The target is an anti-sigma factor antagonist from an unclassified Amycolatopsis; the sequence shown may be one domain of it.

Target sequence: MESTDPPDASLRLSREQLGTTWVVHATGEVDVSTAPQLRHEALPDGPVPALLVLEFTGVTFLDSAGLTVLVQLNEWCREHEAAFKVVTRSRAVLRTLQITALDRILTIVATLDDALPTGRQA

Starting binder, a nanobody, numbered sequentially along the chain as shown: QVQLVESGGGLVQAEGSLRLSCLVSGDTSNTLFMGWYRQAPGKQREFVARITIFGFKTYADSVRGRFTISKDNSKKTLYLQMGSLQPEDTAVYYCRLDNFQAYWGQGTQVTVSS

Every structure and every effect on binding described here is computed, taken from how a structure prediction model scores the interface, and none of it is measured.

**Candidate 1: F33A**

Q: The starting nanobody is the first baseline. In its CDR1, F33 is swapped for alanine: F33A. What happens to predicted binding?

A: The swap is computed to be strongly favorable, and F33A joins the baseline. This is not obvious from the contacts. F33 rests on the target's helix residue I99, while A33 only grazes it. The binder's R96 also ends up near the target's R95, two positive charges that should repel. Perhaps a small side chain simply fits better here, but the contacts don't show why.

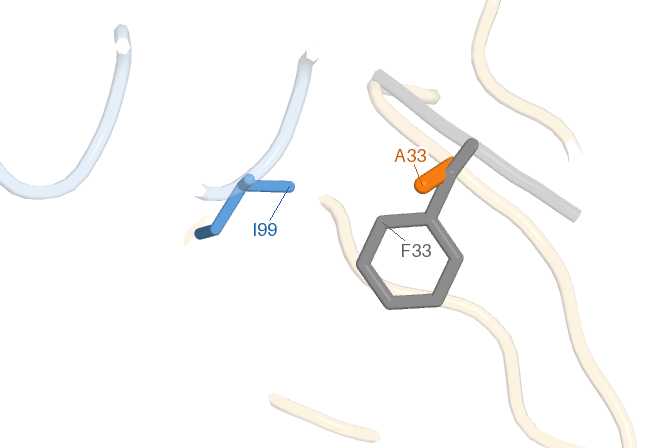
F33A in close-up, with the old side chain in gray, the new one in orange and the target's I99 in blue. The close-ups each come from a single predicted structure, whose polar contacts are dashed; the description keeps to bonds found in a majority of the models.

**Candidate 2: F54I**

Q: In CDR2, the swap F54I trades an aromatic side chain for a branched aliphatic one. Does the baseline gain or lose?

A: It loses heavily: the predicted effect is negative and large, so F54 stays. In the baseline, F54 lies against five target residues, L67, T68, V71, T100 and L102. With I54, the model finds no dependable placement for the side chain. Isoleucine is also greasy, so the likely shortfall is the size and flat ring of phenylalanine.

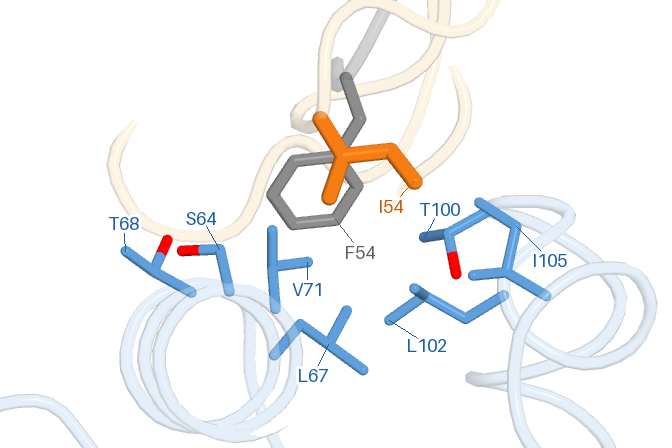
F54I in close-up, with the target's S64, L67, T68, V71, T100, L102 and I105.

**Candidate 3: L32I, F100I**

Q: Two swaps arrive together, L32I in CDR1 and F100I in CDR3. How does the pair compare with the baseline?

A: The pair is computed to be very unfavorable, and neither swap is kept. L32 had been touching the target's T96, I99 and T100, and F100 had been covering F61 and D63. Neither isoleucine is placed with any confidence. Loss of the ring at 100 may matter, but the two swaps can't be told apart here.

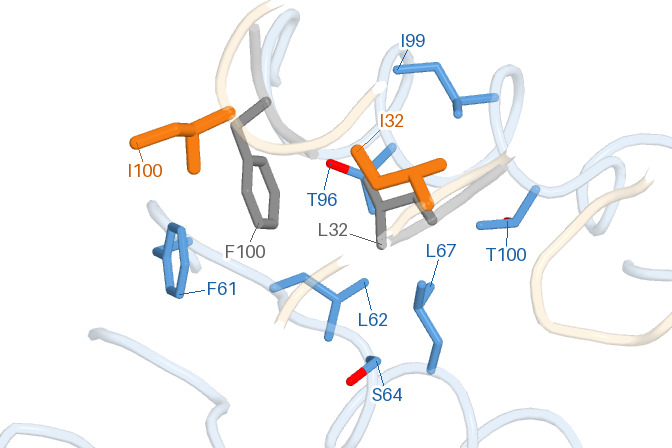
L32I and F100I laid onto the earlier design's pose, with the target's F61, L62, S64, L67, T96, I99 and T100.

**Candidate 4: F100Y**

Q: F100 in CDR3 is now swapped alone, F100Y, which keeps the ring and adds a hydroxyl. What is the result?

A: No real change is predicted, and the baseline keeps F100. Y100 holds the same two neighbors in the target's loop, F61 and D63, and its side chain adds a hydrogen bond to the backbone of L62. The ring seems to be what this spot uses, with the extra polar contact adding little overall.

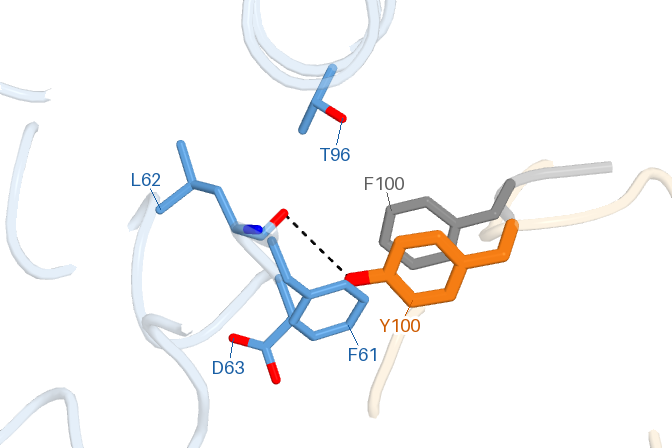
F100Y in close-up, with the target's F61, L62, D63 and T96.

**Candidate 5: F56L, R96W**

Q: One swap falls in CDR2, F56L, and one in CDR3, R96W. Does the pair move the prediction?

A: Barely, if at all: the computed effect is neutral, and the baseline stands. L56 still meets the target's A101 but gives up I105. W96 makes no lasting contact, though it does remove the positive charge that sat near the target's R95. Meanwhile the binder's D98 forms a salt bridge with R95 and rests on I99. These losses and gains may offset each other, but the pair doesn't show what each swap does alone.

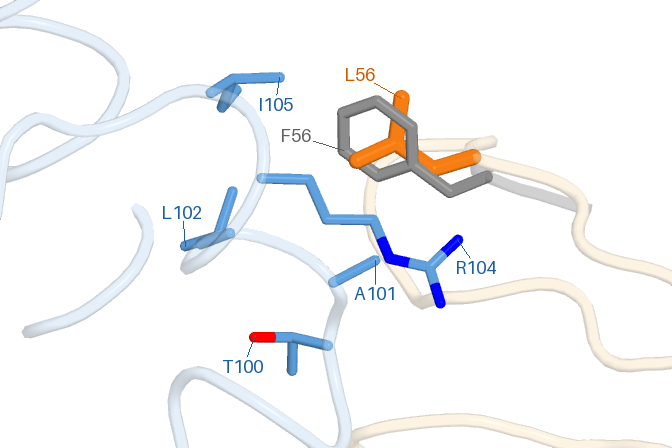
F56L in close-up, with the target's T100, A101, L102, R104 and I105.

**Candidate 6: K57S, F100W**

Q: The next candidate joins K57S in CDR2 to F100W in CDR3, where a larger aromatic takes over. Better or worse than the baseline?

A: Worse. The predicted effect is plainly negative, and both swaps are dropped. The contacts don't account for it: W100 keeps F61 and D63 and adds L62, while K57 had only brushed the target's R104 and S57 touches nothing steadily. More contact is not the same as a better score, and which swap costs more remains open.

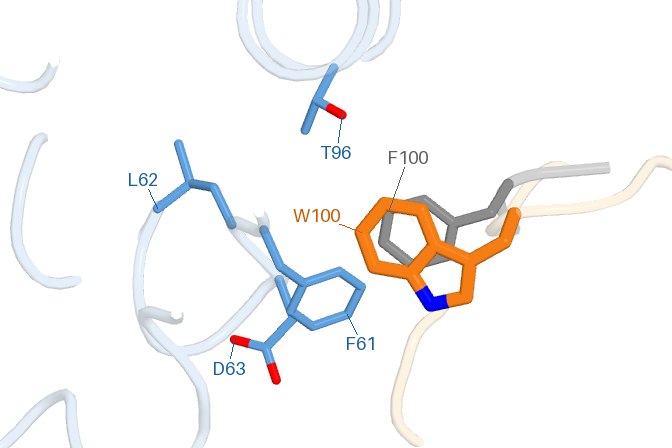
F100W in close-up, with the target's F61, L62, D63 and T96.

**Candidate 7: F54Y**

Q: Back at position 54 in CDR2, F54Y keeps the aromatic ring and adds one hydroxyl. Is that tolerated?

A: The model says no. The swap is computed to be highly unfavorable, and F54 remains in the baseline. Phenylalanine sits among L67, T68, V71, T100 and L102 of the target, a largely greasy setting, whereas Y54 has no reliable position. The added polar group is a likely reason, since it would be costly to bury among L67, V71 and L102.

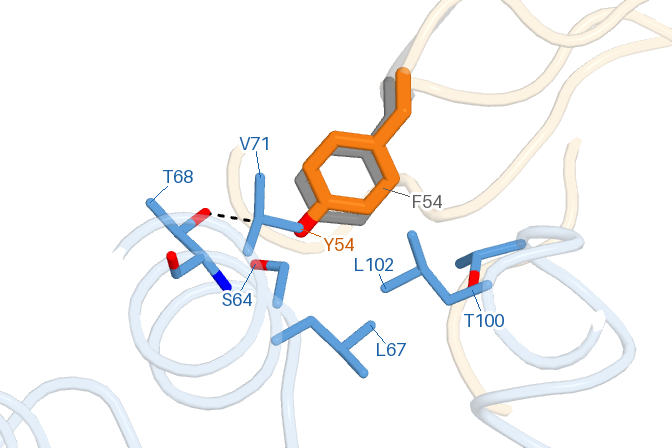
F54Y in close-up, with the target's S64, L67, T68, V71, T100 and L102.

**Candidate 8: F56S**

Q: F56, also in CDR2, is swapped for a small polar residue: F56S. What follows?

A: A large negative effect is predicted, so F56 is retained. The phenylalanine had leaned on the target's A101 and I105, and S56 can't be placed with confidence. Serine is probably too small and too polar to replace that greasy contact.

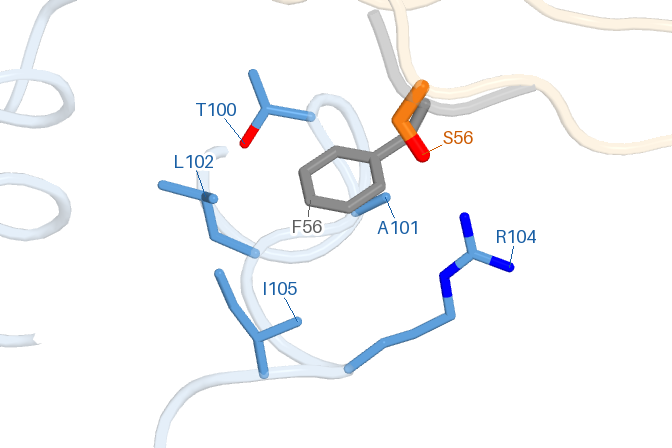
F56S laid onto the earlier design's pose, with the target's T100, A101, L102, R104 and I105.

**Candidate 9: A33I, R96E**

Q: A33I puts a bulkier side chain back into CDR1, and R96E reverses a charge in CDR3. How does the pair score?

A: Far below the baseline, which is unchanged; the predicted effect is strongly negative. On charge alone, E96 might be expected to suit the target's R95 better than R96 does. Yet neither new side chain is confidently placed, and no such pairing appears. Bulk at 33 is a possible culprit, but the two swaps are not separated.

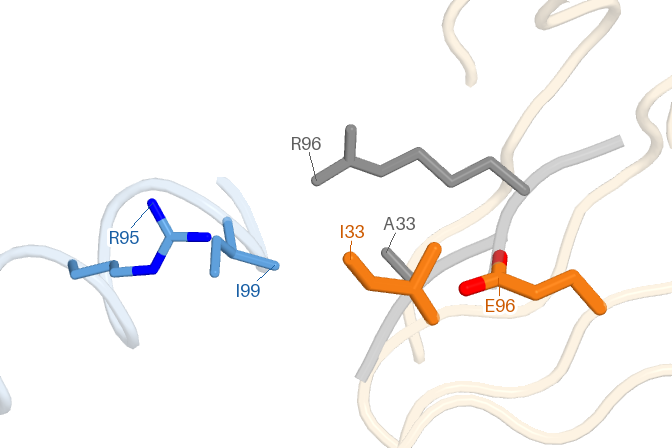
A33I and R96E in close-up, with the target's R95 and I99.

**Candidate 10: F56I, T58D**

Q: Two CDR2 positions change at once, F56I and T58D. What does the model make of them?

A: It favors them. The pair is computed to be favorable, and both swaps enter the baseline. I56 keeps the contacts F56 had, with the target's A101 and I105. At 58, threonine's hydrogen bond to R104 gives way to a salt bridge from D58. Opposite charges probably help, even with the binder's R50 now also close to R104, but the gain belongs to the pair.

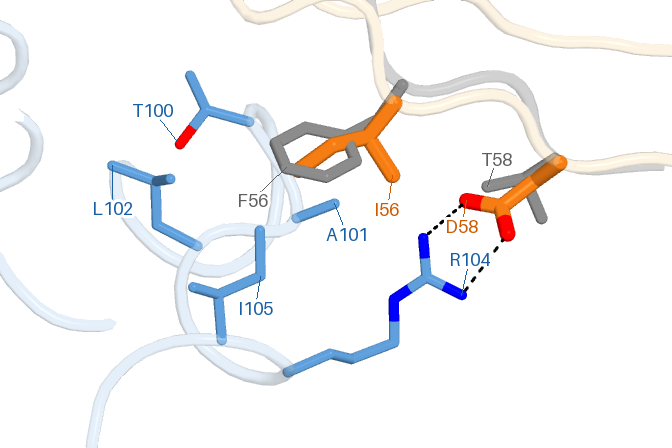
F56I and T58D in close-up, with the target's T100, A101, L102, R104 and I105.

**Candidate 11: L32G, D98H**

Q: L32G removes a side chain from CDR1, and D98H changes an acidic residue in CDR3. Does the new baseline hold up?

A: Not according to the model: the predicted effect is negative and large, and both swaps are rejected. L32 had been in contact with the target's S64, I99 and T100, while D98 had scarcely met I99. Neither replacement has a trustworthy position. Glycine has no side chain to fill the space leucine held, which is a likely part of the loss, though D98H may contribute.

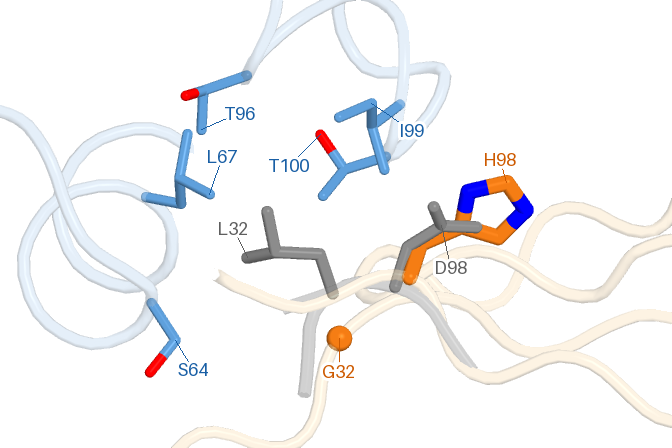
D98H and L32G laid onto the earlier design's pose, with the target's S64, L67, T96, I99 and T100.

**Candidate 12: I53M**

Q: In CDR2, I53M trades a branched side chain for a longer, flexible one. Is anything gained?

A: Yes, the predicted effect is positive, and M53 becomes part of the baseline. I53 reached only the target's S64; M53 reaches S64 and T100. Nearby in CDR1, N30 now touches D63 and its side chain hydrogen-bonds to the backbone of S64. Methionine's extra length is a reasonable explanation for the wider contact.

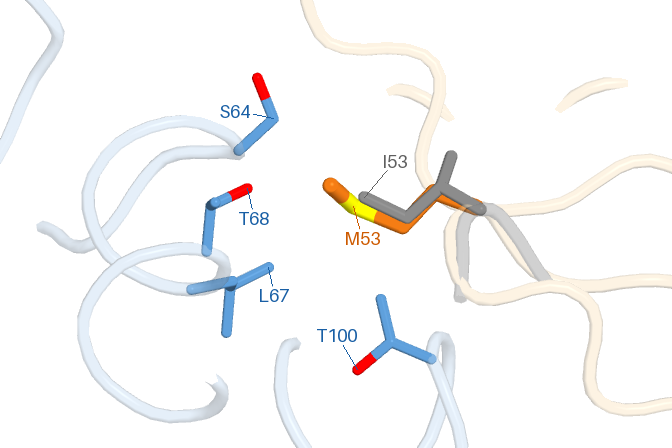
I53M in close-up, with the target's S64, L67, T68 and T100.

**Candidate 13: L32V, F54W**

Q: L32V trims a CDR1 side chain while F54W enlarges a CDR2 one. Where does the pair land?

A: Well below the baseline, which is kept. The pair is computed to be very unfavorable. L32 loses its modelled hold on S64, I99 and T100, and F54 its hold on L67, T68, V71, T100 and L102, with no confident position for either newcomer. Tryptophan may be too large for the space phenylalanine fills, but this pair alone can't establish that.

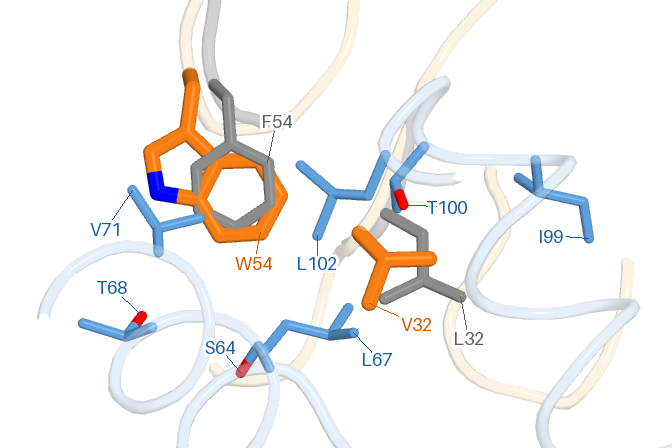
F54W and L32V in close-up, with the target's S64, L67, T68, V71, I99, T100 and L102.

**Candidate 14: F54L**

Q: F54L places a greasy but non-aromatic side chain at position 54 in CDR2. Is it enough?

A: Apparently not, as the swap is computed to be strongly unfavorable and F54 stays. This time the new side chain is placed, but L54 meets only V71 and L102 of the five target residues F54 covers. M53 picks up L67, which doesn't make up the difference. Leucine is greasy enough; what it probably lacks is the breadth of the ring.

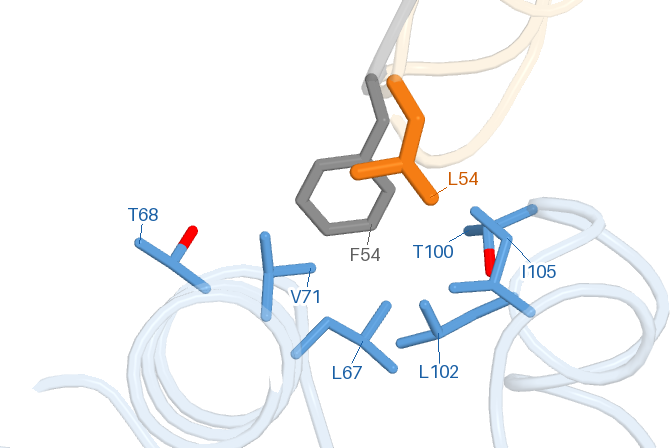
F54L in close-up, with the target's L67, T68, V71, T100, L102 and I105.

**Candidate 15: L32P**

Q: L32 in CDR1 is swapped by itself for proline: L32P. What is the verdict?

A: A large negative effect is predicted, and the baseline keeps L32. The leucine's contacts with the target's S64, I99 and T100 are not replaced by any that the model trusts. Proline's smaller side chain probably can't cover the same ground.

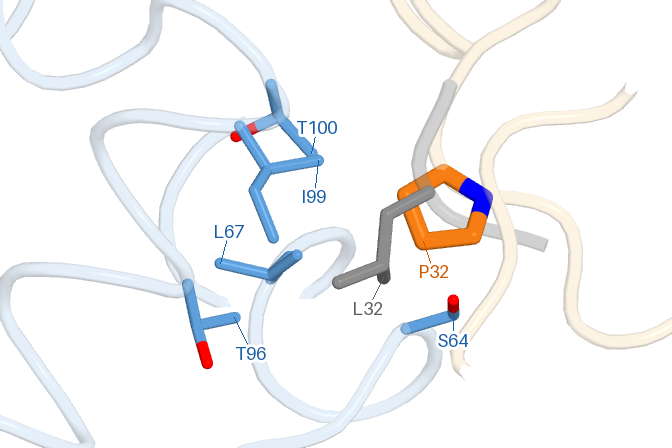
L32P in close-up, with the target's S64, L67, T96, I99 and T100.

**Candidate 16: L32V**

Q: L32V, seen earlier alongside F54W, is now tried alone. How much does the smaller side chain matter?

A: A great deal, by this prediction: the swap is strongly unfavorable on its own, and L32 is kept. V32 still rests on the target's T100 but no longer meets S64 or I99. Valine is greasy too, so reach is the likelier problem. L32V could thus account for much of the earlier pair's loss, leaving F54W unresolved.

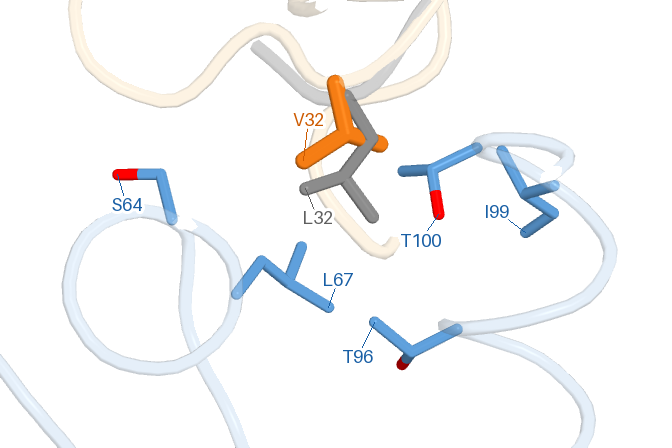
L32V in close-up, with the target's S64, L67, T96, I99 and T100.

**Candidate 17: N30H, M53R**

Q: N30H in CDR1 comes with M53R in CDR2, which brings in a positive charge. Does the baseline improve?

A: No, the pair is computed to be far worse, and neither swap is adopted. N30 touches the target's D63 and hydrogen-bonds to both the side chain and the backbone of S64; H30 only skims S64. R53 keeps S64 but gives up T100. L32 gains T96, too little to compensate. The lost hydrogen bonds are a plausible cause, though the two swaps are not separated.

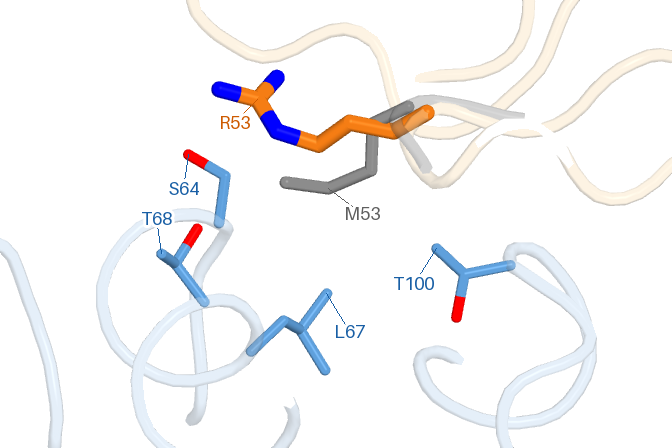
M53R in close-up, with the target's S64, L67, T68 and T100.

**The final design**

The best design is the baseline as it stands after I53M. It carries F33A, I53M, F56I and T58D, and is predicted to be far better than the starting nanobody. Whether it binds in reality is unknown.

Final sequence: QVQLVESGGGLVQAEGSLRLSCLVSGDTSNTLAMGWYRQAPGKQREFVARITMFGIKDYADSVRGRFTISKDNSKKTLYLQMGSLQPEDTAVYYCRLDNFQAYWGQGTQVTVSS

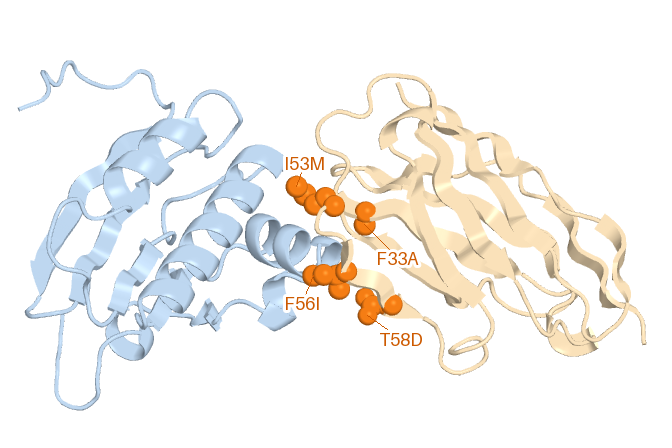
The whole final complex, with the target in pale blue, the binder in pale orange and the side chains that differ from the start as orange spheres.

**What this target wants from a binder**

The predictions favor a greasy center with polar contacts around it. Position 54 is the strictest: phenylalanine fits against L67, T68, V71, T100 and L102, while isoleucine, leucine and tyrosine each fail alone, and tryptophan fails alongside L32V. Position 32 wants leucine; valine and proline both fall well short alone, and isoleucine and glycine do so in pairs.

Position 56 needs a greasy side chain for A101 and I105, and serine is to be avoided. Position 100 favors a phenylalanine or tyrosine ring beside F61 and D63; tryptophan and isoleucine did worse, but only in company with other swaps. At 53, methionine is favored for its reach to S64 and T100.

Around the edge, aspartate at 58 suits R104, although it was tested only together with F56I. Asparagine at 30 appears worth keeping for D63 and S64, again with the doubt of a paired test. Position 33 favors alanine over phenylalanine, for reasons the contacts leave open. R96 lies uncomfortably near R95, yet neither swap tried there, each as part of a pair, improved the prediction.